A nanobody against an anti-sigma factor antagonist

The surface covered by the nanobody was a mostly helical patch on an anti-sigma factor antagonist from Actinomycetota, where leucines lay beside arginines and small polar residues.

Target sequence: MTGPTNDDSVTVDLDGDVIVVHGDIDMAGGPVLEAAMLQQEEQDPDGDRPLVIDLGDVSFIDSSGLRSLLGAGRRARARGSEVVLRRVGSEVARLLDITGTTSQFVIESHRG

Starting nanobody: EVQLVESGGGLVQAGGSLRLSCVASGIDLGDSVLAWYRQPPGNERDWVATIFDTKKNYADSVKGRFTVSRDNAKNTLYLQMNSLEPEDTATYYCWDFFEDIWGQGTLVTVSS

Predicted complex (target, then binder):
Amino acid sequence: MTGPTNDDSVTVDLDGDVIVVHGDIDMAGGPVLEAAMLQQEEQDPDGDRPLVIDLGDVSFIDSSGLRSLLGAGRRARARGSEVVLRRVGSEVARLLDITGTTSQFVIESHRG
Amino acid sequence: EVQLVESGGGLVQAGGSLRLSCVASGIDLGDSVLAWYRQPPGNERDWVATIFDTKKNYADSVKGRFTVSRDNAKNTLYLQMNSLEPEDTATYYCWDFFEDIWGQGTLVTVSS
């Protein structure tokens, strides 16, 4: 992802089945992520695999962004699956901690 | 008018049980992230438990002893507290994360 950063921009790429998010997941970025998650969910309606989201390039998330992720978690559980968060940074981890929502997701370990 | 009202606090002997309630009016608790916090005398407010959808999260200090639940038909959040210890003495608050509103609190005192 090259240099220009828009203050309110987010982009989402696919790496295989993995949703790779770049930018902030806020009022503007949340809907972009939501659309990408719904599209991937349509490709796996029986929940044969987890929904994997890479957050390595995400430095900020607010309550609207968390609402989108939590919604995906609810939908995944309804299909017998999970949402896996990959490369969770300190700011996202802090929001999950203060809201007590960390275990709503599977958090991939960076150690290995 | 939007408010959360806690009840069920009181004086209880160590080893005892209490059930706290948090009734919402003016808002629907259904799809929100709901949490219990507690503030021990002279200390900061500490996270206790969170519920969203079907998943529940607990602080390590209360796991296995406390259970959070909700009844959407009664628009009520509950905290069942078993095997109470003196260190559980605190004012207990309910919190709706997406609405960012708090109840007034209910005092729990656990005597040895």

All structures and binding outcomes here were computed, not measured. Numbering runs sequentially along each chain, without an antibody scheme. Each design was made from, and compared with, the best design so far.

The first design changed D to E at position 31 in CDR1 and T to M at position 54 in CDR2, and the predicted effect was negligible. Glutamate kept the aspartate's salt bridge to target R74, though not its packing. T54 had only grazed target R77, and methionine found no steady partner. The starting nanobody was kept.

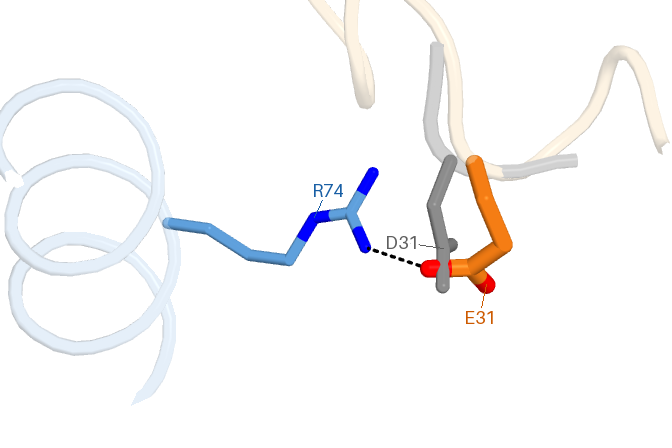
D to E at position 31 beside target R74, with the old side chain gray, the new one orange and target residues blue. In every panel, a dashed line is a polar contact in that particular model; the text counts only contacts that most of the models share.

Introducing D to N at position 31 and A to V at position 35, both in CDR1, gave a large improvement in predicted binding. Neutral N31 gave up the salt bridge and packing with target R74, while V35 brushed target T99, which alanine had not reached. These contacts hardly explained the gain. Both substitutions were carried forward.

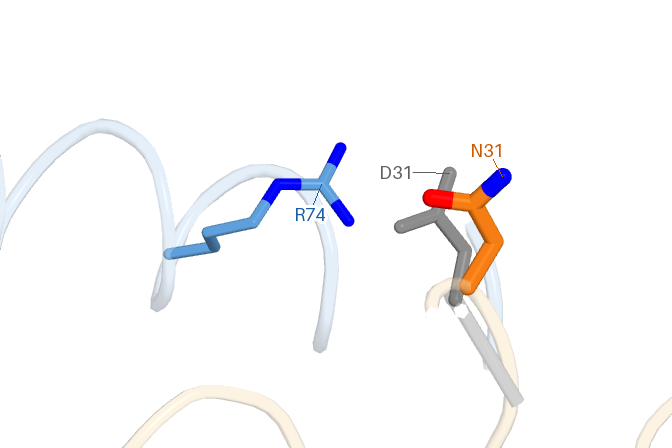
D to N at position 31, with target R74.

In CDR3, W to I at position 95 and F to H at position 97 made the modelled binding far worse. Binder W95 had rested on target T99, and F97 on target S63, L66, L95 and T99. No reliable pose emerged, perhaps because smaller or more polar side chains covered this largely nonpolar patch poorly.

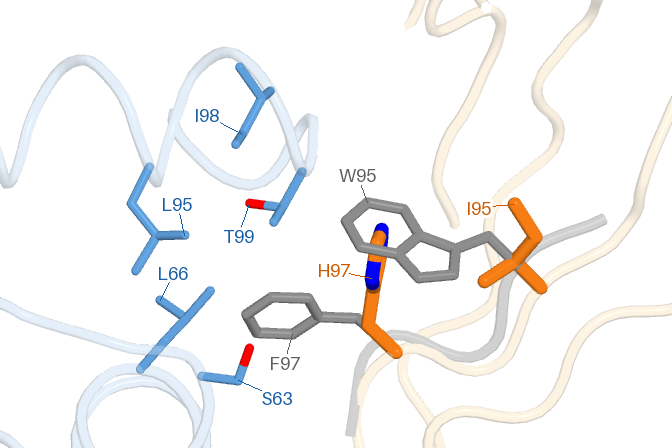
W to I at position 95 and F to H at position 97, with target S63, L66, L95, I98 and T99.

Incorporating T to N at position 54 and F to I at position 97 reduced predicted affinity. N54 made no steady contact, and isoleucine retained only target L66 from the ring's partners, suggesting that hydrophobicity alone was insufficient. Elsewhere, binder W47 gained packing on target I98 and T99, and D53 a salt bridge to target R74, while binder T50 and K55 lost some packing.

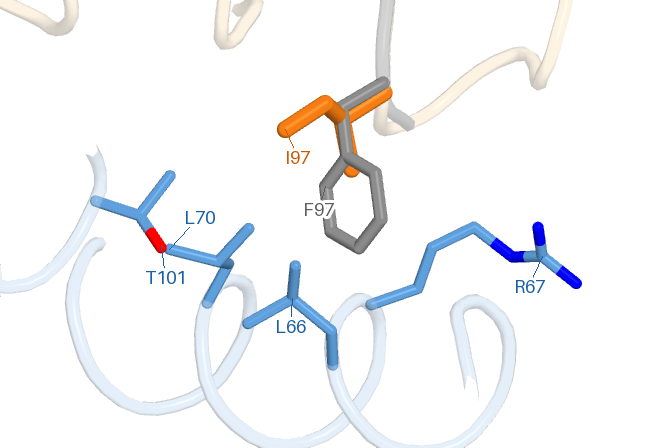
F to I at position 97, with the old binder laid onto the new pose, near target L66, R67, L70 and T101.

When F to S at position 52 in CDR2, F to V at position 97 and F to E at position 98 in CDR3 were introduced, predicted binding weakened sharply. F52 had lain against target L70, R74 and Q104, whereas serine just reached Q104. V97 shifted to target L70, and E98 traded packing on target R67 and L70 for a salt bridge to R74. That charge pair apparently could not replace three aromatic rings.

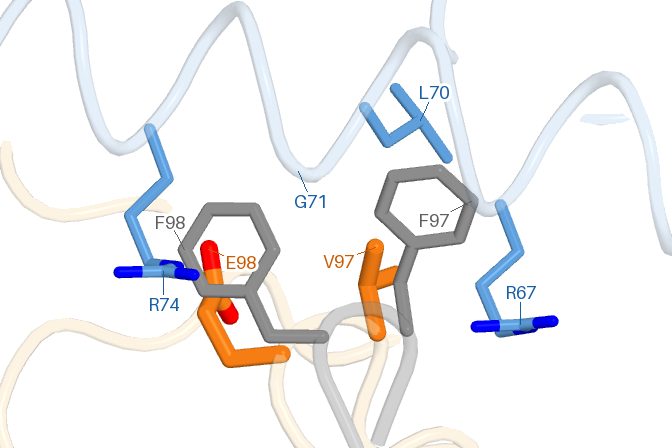
F to V at position 97 and F to E at position 98, with the old binder laid onto the new pose, near target R67, L70 and R74.

The design with F to I at position 52 and N to L at position 57, both in CDR2, was predicted to be strongly detrimental. It removed the flat ring on target L70, R74 and Q104 and the amide that hydrogen-bonded to target S103. Either loss could have mattered, and the model found no convincing pose.

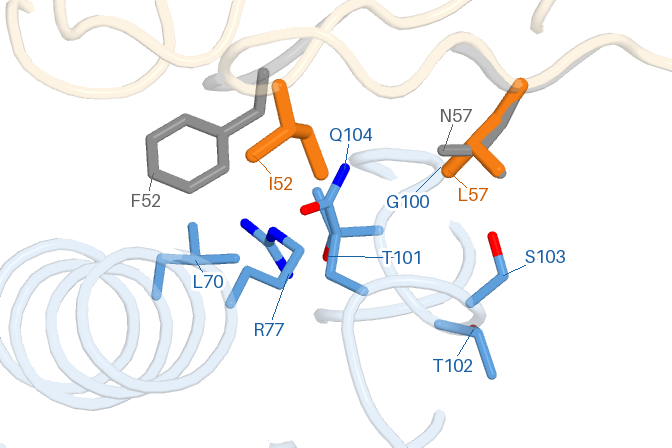
F to I at position 52 and N to L at position 57, laid onto the earlier pose, with target L70, S103 and Q104.

With T to D at position 50 in CDR2 and F to H at position 52 came a steep decline in predicted binding. T50 had hydrogen-bonded to the backbone of target T99 and packed against T99 and G100. The new pose was uncertain, but a charge in so close a fit could be costly, as could a more polar ring beside target L70.

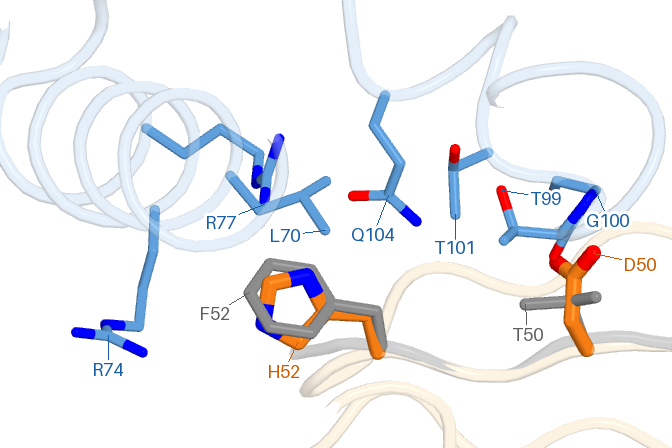
T to D at position 50 and F to H at position 52, laid onto the earlier pose, with target L70, T99 and G100.

D to Q at position 53 in CDR2 and F to L at position 97 made the nanobody bind far worse in the model. D53 had packed on target R74 and formed a salt bridge with R77, which neutral glutamine could not do. Leucine lacked the breadth of the F97 ring. No dependable pose showed which mattered more.

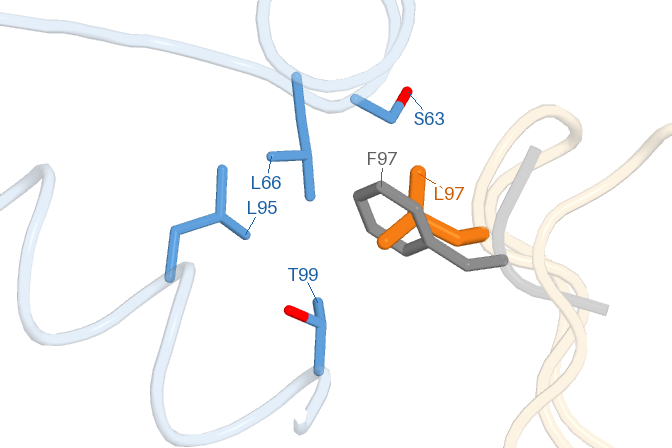
F to L at position 97, with target S63, L66, L95 and T99.

Incorporating F to Y at position 52, T to K at position 54 and F to L at position 98 lowered expected affinity. Tyrosine stayed on target L70 and Q104 and added hydrogen bonds, but lost R74. L98 kept target R67 and gained S63, but left L70. K54 had no steady partner and brought positive charge near the target's arginines. The added bonds apparently did not offset these changes.

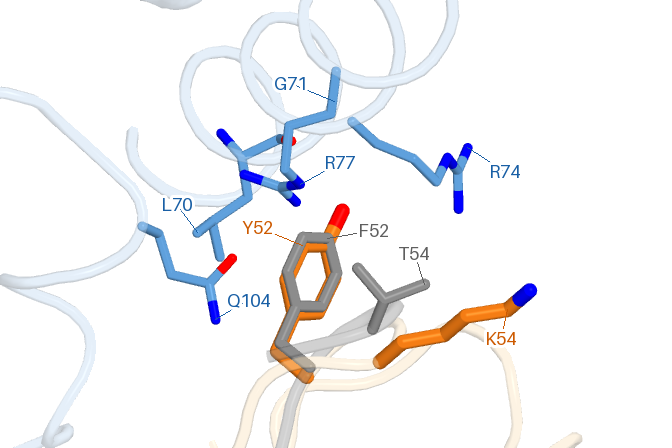
F to Y at position 52 and T to K at position 54, with target L70, R74, R77 and Q104.

When T to D at position 54 and K to T at position 56 were introduced in CDR2, predicted binding improved. D54 made no steady contact, and T56 lightly touched target S103, where lysine had had no partner. Binder K55 and N57 lost their hydrogen bonds to target S103, while N57 gained one to the target's G100 backbone and the F52 backbone gained one to target Q104. A more negative loop may have suited the nearby arginines. This became the best design so far.

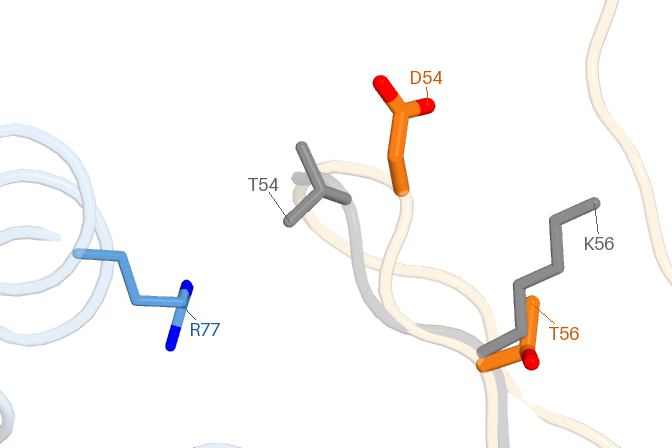
T to D at position 54 and K to T at position 56, with target R77.

The variant with F to L at position 52 and T to Y at position 56 was judged far poorer in modelled binding. Leucine replaced the ring on target L70 and Q104, and tyrosine added bulk where threonine had only skimmed target S103. With no trustworthy pose, lost packing and crowding both remained possible.

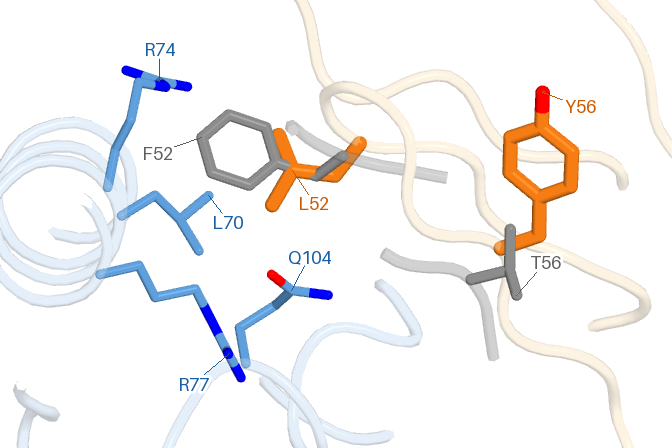
F to L at position 52 and T to Y at position 56, with target L70, R74, R77 and Q104.

Introducing D to N at position 53, N to L at position 57 and F to V at position 98 produced a large drop in predicted binding. This removed the charge facing target R77, the amide bonded to the target's G100 backbone and the ring on target R67 and L70. The complex could not be placed reliably.

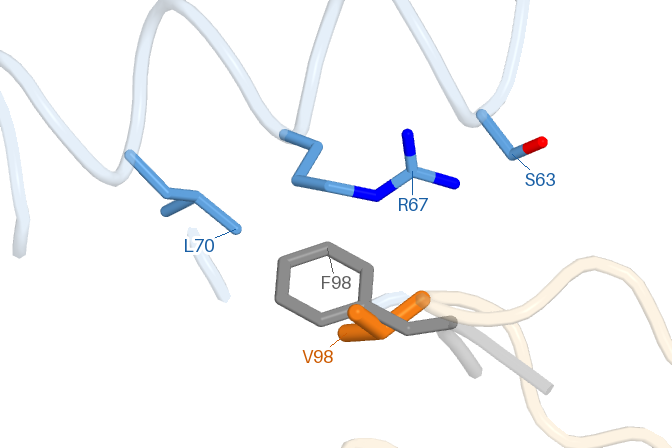
F to V at position 98, with target S63, R67 and L70.

L to I at position 29 in CDR1, K to I at position 55 in CDR2 and D to N at position 100 in CDR3 made the modelled binding better. Binder positions 29 and 100 had no steady contact before or after. I55 packed on target R77 and Q104 as lysine had, plausibly without its charge repulsion, though this substitution was not isolated. All three were carried forward.

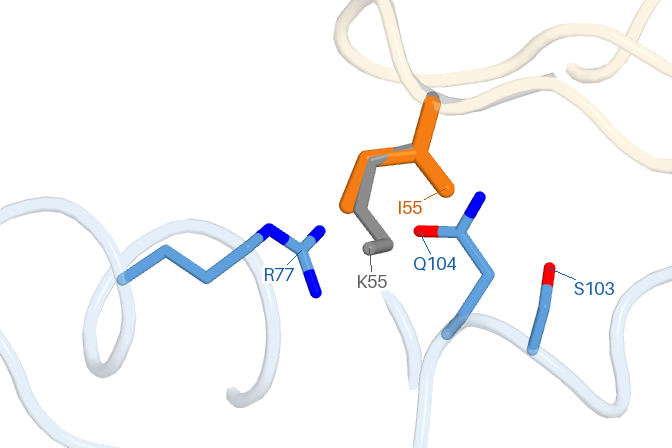
K to I at position 55, with target R77, S103 and Q104.

Incorporating D to Q at position 53 and T to L at position 56 greatly reduced predicted affinity. D53 had by now formed salt bridges with both target R74 and R77, so losing its charge was a likely cause. A larger residue beside target S103 may also have contributed, but no credible pose was found.

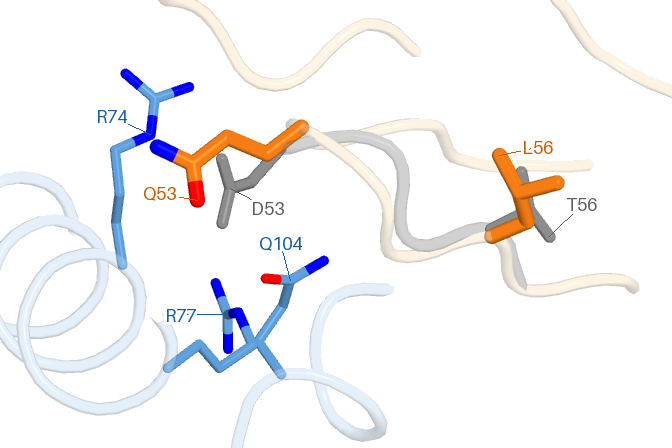
D to Q at position 53 and T to L at position 56, laid onto the earlier pose, with target R74, R77 and Q104.

When F to L at position 52, D to Y at position 53 and I to E at position 55 were introduced, predicted binding weakened greatly. L52 kept target L70 and Q104 but lost R74. Y53 packed on target R74 without the aspartate's salt bridges. E55 paired with target R77 and hydrogen-bonded to Q104, yet moving the acid there apparently did not compensate.

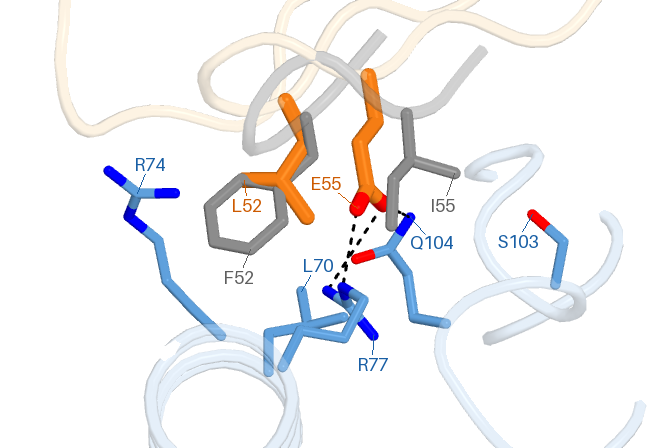
F to L at position 52 and I to E at position 55, with target L70, R74, R77 and Q104.

The design with N to D at position 31, V to L at position 33 in CDR1 and T to S at position 56 proved about neutral for predicted binding. D31 made a salt bridge to target R74, where N31 had come to form a hydrogen bond. L33 added target T99 to valine's contact with T101, while binder W95 lost T99, perhaps an even exchange. S56 grazed target S103 as threonine had. These substitutions were not kept.

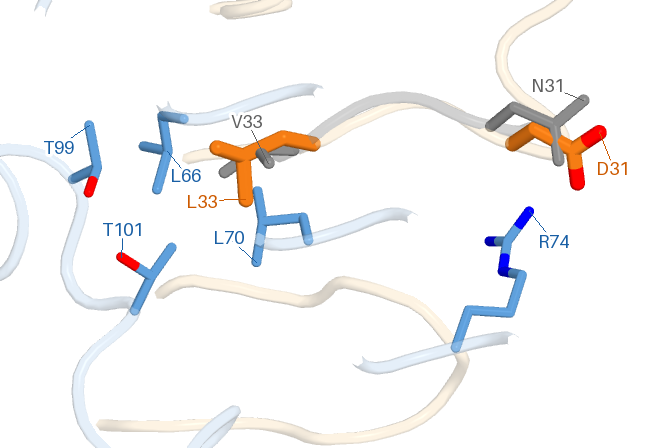
N to D at position 31 and V to L at position 33, with target R74, T99 and T101.

The best design overall carried N31, V35, D54 and T56 together with I29, I55 and N100, and was predicted to bind far better than the start.

Final nanobody: EVQLVESGGGLVQAGGSLRLSCVASGIDIGNSVLVWYRQPPGNERDWVATIFDDITNYADSVKGRFTVSRDNAKNTLYLQMNSLEPEDTATYYCWDFFENIWGQGTLVTVSS

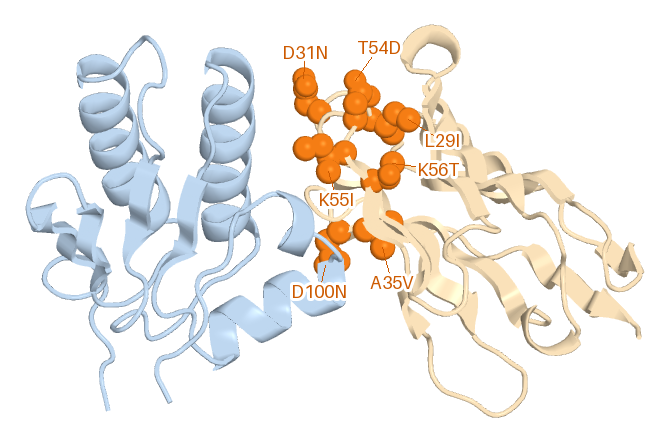
The final complex, with the target pale blue, the binder pale orange and side chains that differ from the start as orange spheres.

Substitutions always came in groups, so the lessons for single positions are inferences. The predictions favored phenylalanine at binder positions 52, 97 and 98, covering target L66, L70, L95 and the neighboring arginine side chains, and aspartate at position 53, facing target R74 and R77. Binder T50 and N57 supplied hydrogen bonds to the target backbone at T99 and G100, and W95 packed on target T99. Framework Y37 and W47 also met this stretch but were never varied.

At the edge of the interface, the predictions favored a nonpolar residue at binder position 55 and a small one at 56, and tolerated an acid or amide at 31. They argued against replacing the aromatic rings, neutralizing D53, putting a charge at 50 or leucine at 57, and placing lysines near the target's arginines.